The target was PTS fructose transporter subunit IIA.

Target sequence: MDIESILVAERTFADIETTSKKRAIEKASDLISSVESGFNAQQLYNNLIAREKLGPTAIGNGIAIPHCRIACSSTIGSLFRLSSGIDFGALDDLPVRIMFVLLVPQHETADHLRTLAMLARKFESEMYRNGLLEAQDSRELFEMALVDNEEMLHPNVAS

Starting nanobody, numbered sequentially along the chain: QVQLQESGGGLVQAGGSLRLSCAKSGRGFRPLLMGWFRQAPGKEREFVAAILWQLGTTNYADSVKGRFTILRDKGMNTAYLQMNSLEPEDTAVYYCAAEAVRSRSGGEYDFWGQGTQVTVSS

Folding the sequences together gives this model.
């Protein structure tokens, strides 16, 4: 599953102002619910926070991937660039500037782990992260999110 | 070079428990996923469990849900498979596998251990 199959421009938000992890997730829940019919903002928030309580979804380098299962028909992603760094408890102690929220159907037996792995792999690229941070607005942020990693990175035998 | 070494296999009675370990040694990659697979005699190798290294998010085959738990210790570079309520049908060679962040193919495990035998007697 590629990022273009789960992300649309209407779920891509630049310059989100917030002061804490909980506020960031709350704002994301409100915005997703305002764009997508069928979601309850409070339920989204509760499910995402419950996942955070199991351990931080920050993966380092200023990136977090909050995720949860919820009643929905298909896996959807939403991308948020935070206007300032927010403490998500990352192991590298870097504040989070990019938050990608992944929502997975409750009865999905397909490996959502593969979707999370795809996102983690894309965000490993410094060029990709910098492109997201340098985007001028939400539209450019969306366009940068879809940049093909093959053009930015070539797989090789890593040290 | 990267090496995966399984340990903890053996003979156990039905209803018993075992914990498998998979230690990563050598240099050469950052893990994205670590997983366990098994192969019984005359059968195809099948997925058992996987863990996303950074997030700790897990996935399990339906046949082992509620009985098996995959764990990781990032400091020890080790993944574990805790196997409880073992059944004779769990008898197999268990393989540890890892997929690197910068995998050439993406979606395929790059490195495999040599396997450890688990035998569950009735």
């Amino acid at each position: 599953m590629d990022i273009e199959s789960i992300l649309v421009a209407e779920r891509t938000f630049a310059d989100i102002e917030t002061t804490s992890k909980k506020r960031a997730i709350e704002k994301a829940s409100d915005l997703i619910s305002s764009v997508e019919s069928g979601f309850n903002a409070q339920q989204l928030y509760n499910n995402l926070i419950a996942r955070e309580k199991l351990g931080p979804t920050a993966i380092g380098n200023g990136i977090a991937i909050p995720h949860c299962r919820i009643a929905c028909s298909s896996t959807i992603g939403s991308l948020f660039r935070l206007s300032s760094g927010i403490d998500f408890g990352a192991l590298d102690d870097l504040p989070v500037r990019i938050m990608f929220v992944l929502l997975v159907p409750q009865h999905e037996t397909a490996d959502h782990l593969r979707t999370l792995a795809m996102l983690a792999r894309k965000f490993e690229s410094e060029m990709y992260r910098n492109g997201l941070l340098e985007a001028q607005d939400s539209r450019e942020l969306f366009e940068m999110a879809l940049v093909d990693n093959e053009e930015m990175l070539h797989p090789n035998v890593a040290s | 070079q990267v090496q995966l070494q399984e340990s903890g296999g053996g003979l156990v009675q039905a209803g018993g428990s075992l914990r498998l370990s998979c230690a990563k040694s050598g240099r050469g990659f950052r893990p994205l996923l670590m997983g366990w697979f098994r192969q019984a005699p005359g059968k195809e190798r099948e997925f058992v469990a996987a863990i996303l290294w950074q997030l700790g998010t897990t996935n399990y085959a339906d046949s082992v849900k509620g009985r098996f738990t995959i764990l990781r210790d990032k400091g020890m570079n080790t993944a574990y498979l805790q196997m409880n309520s073992l059944e004779p049908e769990d008898t197999a060679v268990y393989y540890c596998a890892a997929e690197a962040v910068r995998s050439r193919s993406g979606g395929e495990y790059d490195f495999w251990g040599q396997g450890t035998q688990v035998t569950v007697s009735s």

All structures and effects on binding described here were computed, and are plausible estimates rather than measurements.

## Mutant 1

The CDR2 substitution p.Gln54Ser gave a better predicted binder than the starting nanobody and was carried forward. Both glutamine and serine rested against Ile59 in a target loop, so the contacts did not explain the gain. A short polar side chain may have been easier to accommodate there.

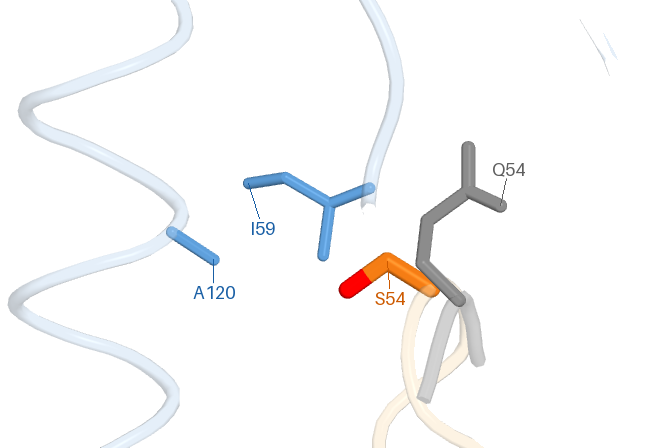
The p.Gln54Ser site with target Ile59 and Ala120, showing the old side chain in gray, the new one in orange and target residues in blue. Throughout, dashed lines are the polar contacts of just the one model drawn; the text goes by what most predictions agree on, which may be fewer bonds.

## Mutant 2

With p.Leu32Met/p.Glu108Ser, the nanobody was a far poorer predicted binder than mutant 1. In CDR1, Leu32 had touched target Ala117, and the longer methionine also reached Ala120 and Arg121. CDR3 position 108 only grazed target Arg114 in either form, while binder Thr57 gained a hydrogen bond to target Arg51. These added contacts did not account for the decline. Methionine's flexibility or the loss of a negative charge near Arg114 may have contributed.

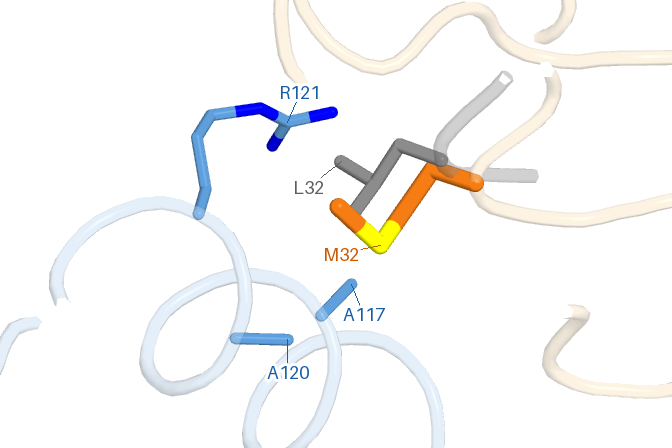
The p.Leu32Met site with target Ala117, Ala120 and Arg121.

## Mutant 3

Combining p.Leu32Ile/p.Ser54Val/p.Val101Leu produced a poorer predicted binder than mutant 1. Binder Ile32 and Val54 kept the contacts with target Ala117 and Ile59, respectively. In CDR3, Leu101 preserved the backbone hydrogen bond to target Arg121 and the contact with Glu124, and added packing against Arg121. Binder Leu33 reached target Arg114, but binder Leu55 lost target Ile65. No single substitution could be blamed.

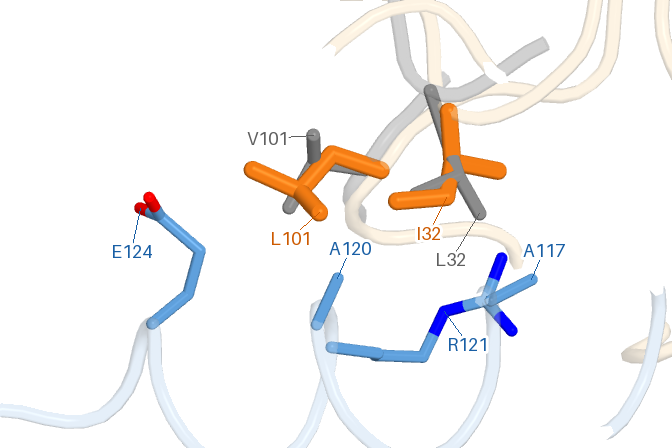
The p.Val101Leu and p.Leu32Ile sites with target Ala117, Ala120, Arg121 and Glu124.

## Mutant 4

The CDR3 pair p.Val101Ile/p.Ser103Gly left predicted binding about the same, and mutant 1 remained the best design so far. Ile101 kept the backbone hydrogen bond to target Arg121 and lay against both Arg121 and Glu124, while position 103 stayed at the fringe of Arg121. Binder Asn59 gained contact with target Asp111, and binder Leu55 lost target Ile65. The extra bulk at position 101 brought no evident benefit in this pairing.

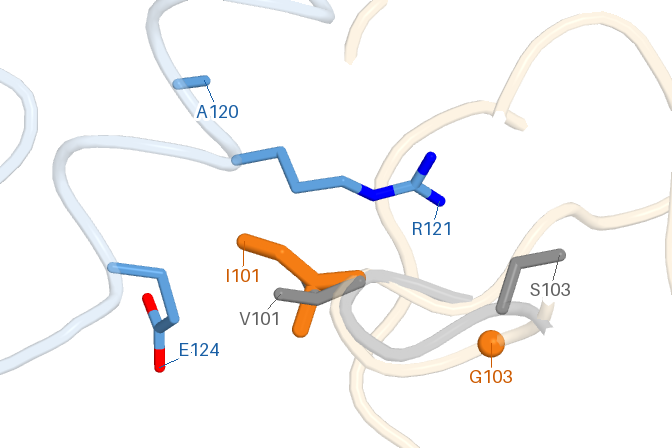
The p.Val101Ile/p.Ser103Gly sites with target Ala120, Arg121 and Glu124.

## Mutant 5

Introducing p.Leu52Gly/p.Leu55Val into CDR2 made a far poorer predicted binder than mutant 1. Leu52 had covered Leu116 and Ala117 on a target helix. Leu55 had nestled among target Thr57, Ile59, Ile65, His67 and Leu116, with its backbone hydrogen-bonded to Arg51. The mutant could not be placed reliably on the target. Shortening both leucines probably removed much of the hydrophobic center of the interface.

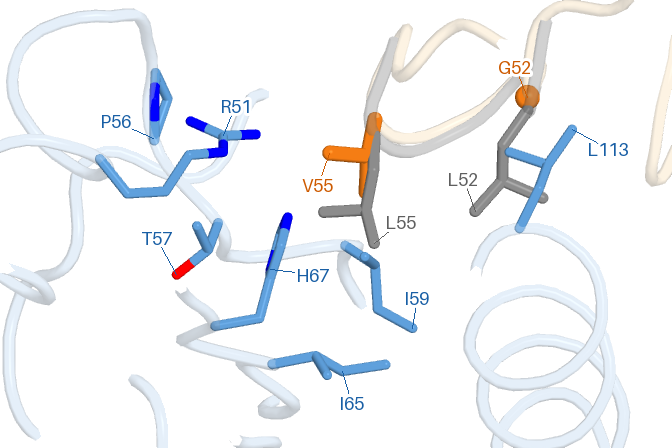
The p.Leu52Gly/p.Leu55Val sites, overlaid on the earlier design's pose, with target residues including Arg51, Thr57, Ile59, Ile65 and His67.

## Mutant 6

The CDR1 mutant p.Leu32Tyr/p.Leu33Trp was a much poorer predicted binder than mutant 1. Both leucines had sat against target Ala117, and Leu33 also met target Leu113. No dependable bound arrangement emerged, leaving the new contacts unknown. Alanine lets a partner approach a helix closely, so one or both aromatic rings may have been too bulky for this surface.

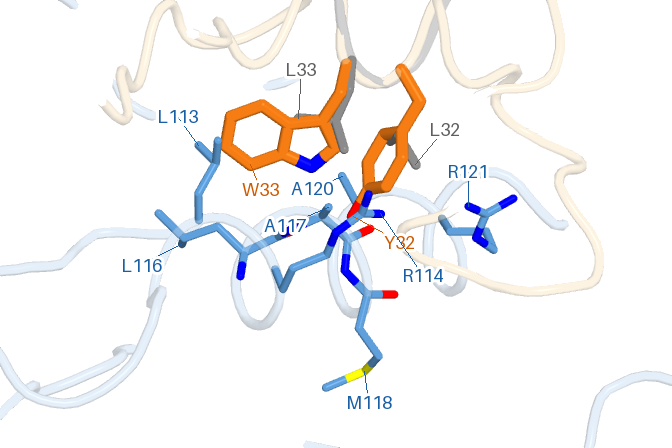
The p.Leu32Tyr/p.Leu33Trp sites, superimposed on the earlier design's pose, with target residues including Leu113, Arg114, Ala117 and Arg121.

## Mutant 7

On its own, p.Arg30Phe in CDR1 yielded a poorer predicted binder than mutant 1. Arg30 had formed a salt bridge with Glu124 on the target helix, whereas phenylalanine found no lasting contact. The likely cost was the loss of a charge pair, with no hydrophobic packing to replace it.

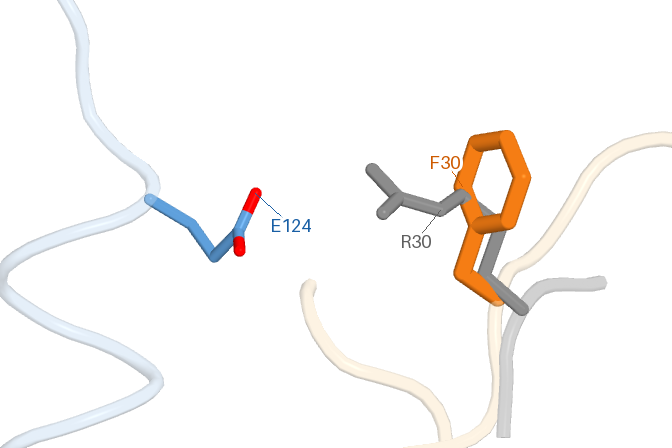
The p.Arg30Phe site with target Glu124.

## Mutant 8

After p.Tyr109Phe in CDR3, the nanobody was a comparable predicted binder to mutant 1, which was retained. Either ring only brushed target Arg114. The tyrosine hydroxyl, the sole difference between the two, therefore appeared to contribute little at this edge of the interface.

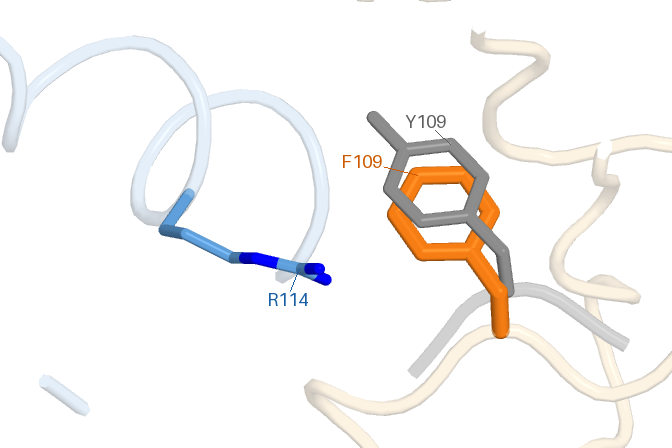
The p.Tyr109Phe site with target Arg114.

## Mutant 9

The combination p.Leu52Asn/p.Ser103Trp/p.Gly107Gln resulted in a far poorer predicted binder than mutant 1. Its position on the target was uncertain. Previously, binder Leu52 had lain against target Leu116 and Ala117, while in CDR3 Ser103 had skimmed target Arg121 and Gly107 had lacked a stable partner. A polar amide would suit the nonpolar patch at position 52 poorly, although the added bulk in CDR3 could also have been responsible.

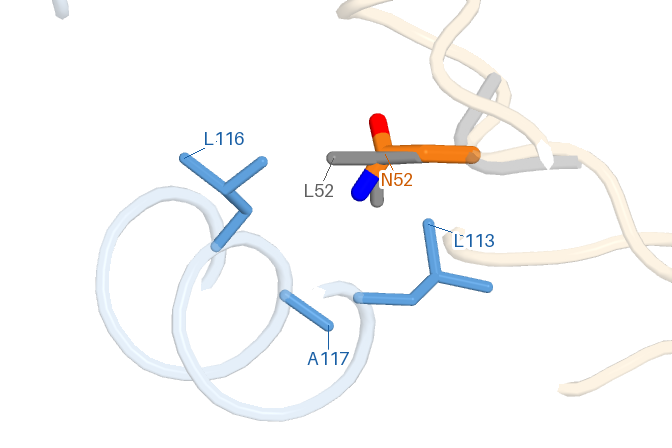
The p.Leu52Asn site, overlaid on the earlier design's pose, with target Leu113, Leu116 and Ala117.

## Mutant 10

With p.Ser54Ile in CDR2, the design became a poorer predicted binder than mutant 1. Isoleucine still met target Ile59, but the neighboring binder Leu55 lost its packing against target Ile65 and His67. The branched side chain may have nudged Leu55 out of place. A preference for a small residue at position 54 would also fit the earlier results with glutamine and valine.

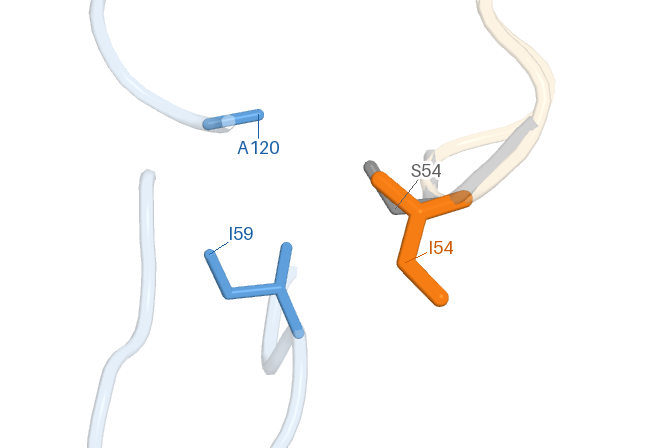
The p.Ser54Ile site with target Ile59 and Ala120.

## Mutant 11

Together, p.Arg30Ser/p.Ser54Gln/p.Arg102Asn gave a poorer predicted binder than mutant 1. Ser30 lost the salt bridge to target Glu124, and the restored Gln54 stayed against target Ile59. CDR3 position 102 remained marginal to target Arg121, while binder Asn59 lost contact with target Leu113. Replacing Arg30 and having glutamine at position 54 had each been unfavorable in isolation, so both plausibly contributed.

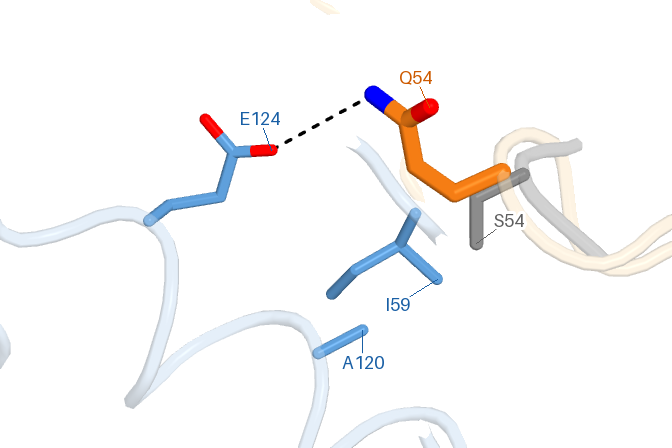
The p.Ser54Gln site with target Ile59, Ala120 and Glu124.

## Mutant 12

The CDR2 set p.Leu52Phe/p.Thr57Leu/p.Asn59Lys made a much poorer predicted binder than mutant 1. Binder Leu57 added target His112 to the existing contacts with Leu113 and Leu116. Lys59 kept target Leu113, reached His112, formed a salt bridge with Asp111 and hydrogen-bonded to the Ala110 backbone. However, binder Phe52 and Leu33 both lost target Ala117, and binder Ser54 and Leu55 lost target Ile59 and Ile65, respectively. The gains around His112 seemed to come at the expense of more valuable central packing.

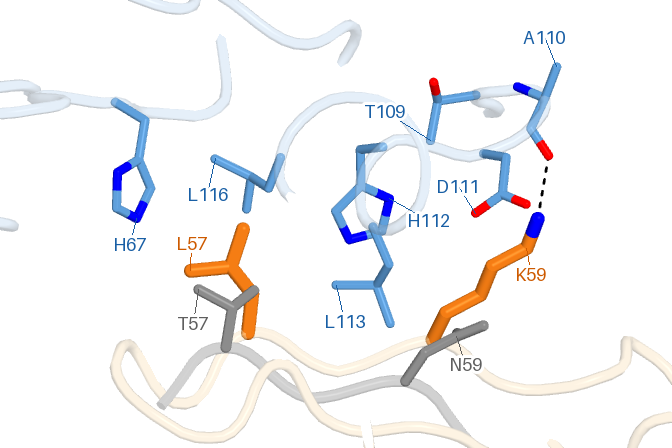
The p.Thr57Leu and p.Asn59Lys sites with target residues including Ala110, Asp111, His112, Leu113 and Leu116.

## Mutant 13

The nanobody carrying p.Leu33Met/p.Thr58Asp/p.Val101Arg was a poorer predicted binder than mutant 1. Met33 kept target Leu113 but exchanged Ala117 for Arg114, and CDR2 position 58 hardly reached Leu113 in either form. Arg101 formed a salt bridge with target Glu124 but lost the backbone hydrogen bond to Arg121. Binder Arg30 lost its own bridge to Glu124, suggesting that the arginines competed for the carboxylate. Binder Leu55 also parted from target Ile65.

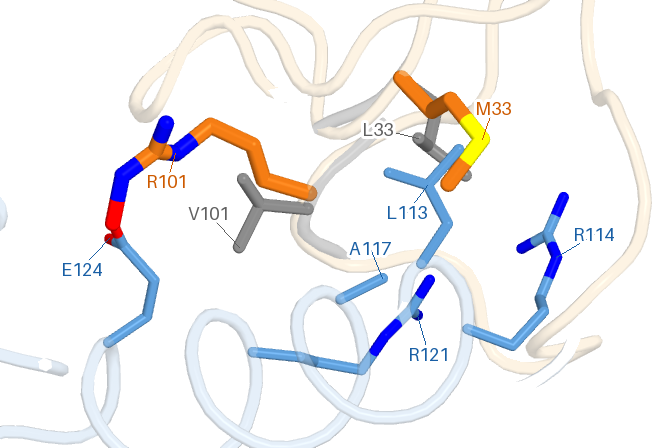
The p.Leu33Met and p.Val101Arg sites with target Leu113, Arg114, Ala117, Arg121 and Glu124.

## Mutant 14

In CDR3, p.Glu99Trp/p.Glu108Leu produced a far poorer predicted binder than mutant 1. Glu99 had formed salt bridges with target Arg114 and Arg121, whereas Glu108 had only skirted Arg114. The mutant yielded no trustworthy complex. Hydrophobic side chains cannot balance these positive charges, and the earlier contacts pointed to Glu99 as the greater loss, though it was not changed alone.

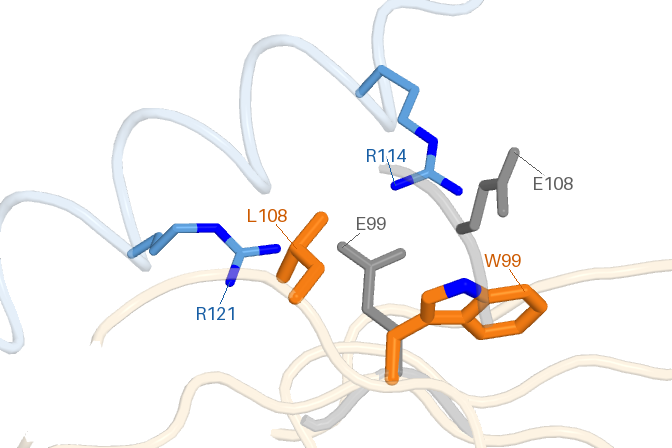
The p.Glu99Trp/p.Glu108Leu sites, superimposed on the earlier design's pose, with target Arg114 and Arg121.

## Mutant 15

The CDR1 substitution p.Arg30Met led to a poorer predicted binder than mutant 1. Methionine was long enough to lie against target Glu124 but, being uncharged, could not reproduce the salt bridge. Alongside the phenylalanine and serine results, this suggested that position 30 needed positive charge as well as reach.

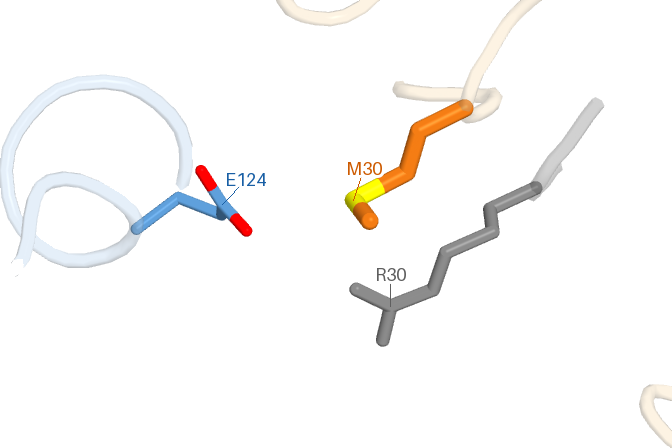
The p.Arg30Met site with target Glu124.

## Mutant 16

Pairing p.Thr57Asp/p.Ser103Gly gave a better predicted binder than mutant 1, and this became the best design so far. In CDR2, binder Thr57 had rested on target Leu113 and Leu116. Aspartate kept Leu116, formed a salt bridge with target Arg51, and both hydrogen-bonded to and lay against His67 on a target strand. Gly103 scarcely touched target Arg121, and binder Leu55 lost target Ile65. The new polar contacts were the likelier source of the gain, since p.Ser103Gly had also appeared in the neutral mutant 4.

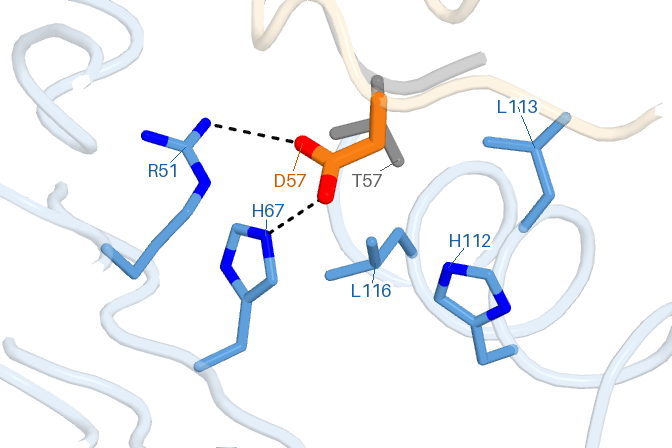
The p.Thr57Asp site with target Arg51, His67, His112, Leu113 and Leu116.

## Mutant 17

With p.Asp57Ser, the nanobody was a far poorer predicted binder than mutant 16, so aspartate was kept. Serine lost the salt bridge to target Arg51 and the hydrogen bond to His67, leaving only glancing contact with His67, Leu113 and Leu116. This single change isolated the importance of Asp57. Serine presumably offered neither the charge of aspartate nor the packing of threonine's methyl group.

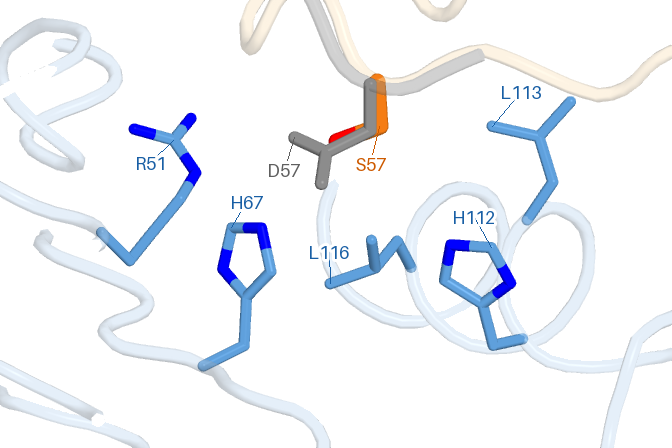
The p.Asp57Ser site with target Arg51, His67, His112, Leu113 and Leu116.

## Mutant 18

The combination p.Pro31Ile/p.Arg102Thr/p.Gly106Pro made a better predicted binder than mutant 16 and was retained. In CDR3, Pro106 settled against target Arg121, where glycine had made no consistent contact. Position 102 stayed peripheral, and CDR1 position 31 had no steady partner before or after. Binder Leu55 regained target Ile65 and Leu116, and framework Lys74 reached Leu91 in a target loop. Proline may have stiffened CDR3, and removing Arg102 may have eased repulsion from Arg121, but the individual effects were not separated.

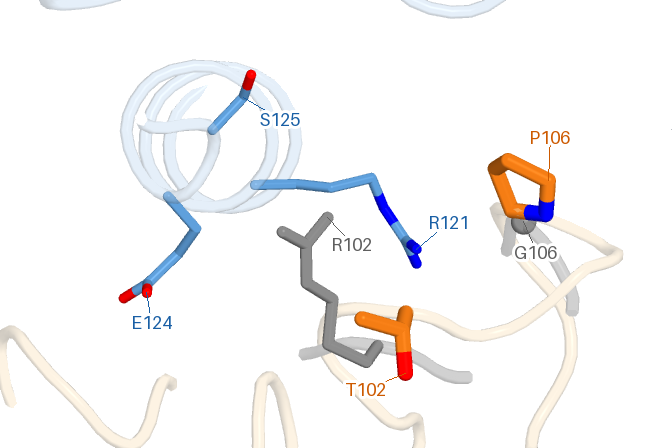
The p.Arg102Thr and p.Gly106Pro sites with target Arg121, Glu124 and Ser125.

## Final design and target preferences

Mutant 18 was the best design overall and a far better predicted binder than the starting nanobody, with a confidently modelled interface. It carried p.Pro31Ile/p.Gln54Ser/p.Thr57Asp/p.Arg102Thr/p.Ser103Gly/p.Gly106Pro.

Final sequence: QVQLQESGGGLVQAGGSLRLSCAKSGRGFRILLMGWFRQAPGKEREFVAAILWSLGDTNYADSVKGRFTILRDKGMNTAYLQMNSLEPEDTAVYYCAAEAVTGRSPGEYDFWGQGTQVTVSS

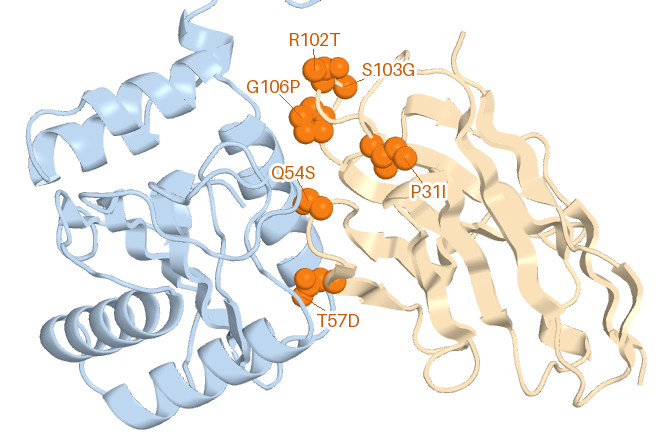
The whole final complex, with the target in pale blue, the binder in pale orange and side chains that differ from the start as orange spheres.

The predictions favored a center of medium-sized aliphatic side chains. Binder Leu32, Leu33 and Leu52 covered the target helix around Leu113, Leu116 and Ala117, while binder Leu55 fitted among target Thr57, Ile59, Ile65 and His67, best accompanied by a small serine at position 54.

Around this center they favored complementary charges: binder Asp57 facing target Arg51 and His67, binder Glu99 facing target Arg114 and Arg121, and binder Arg30 facing target Glu124. In the final model, CDR3 also held target Arg121 through backbone hydrogen bonds from Ala100, Val101 and Gly103 and packing from Pro106.

The predictions disfavored removing those charges or enlarging position 54, as well as combinations that made the central leucines smaller, polar or aromatic. Added contacts alone were a poor guide, particularly when packing on target Ala117 or an existing salt bridge was given up in exchange.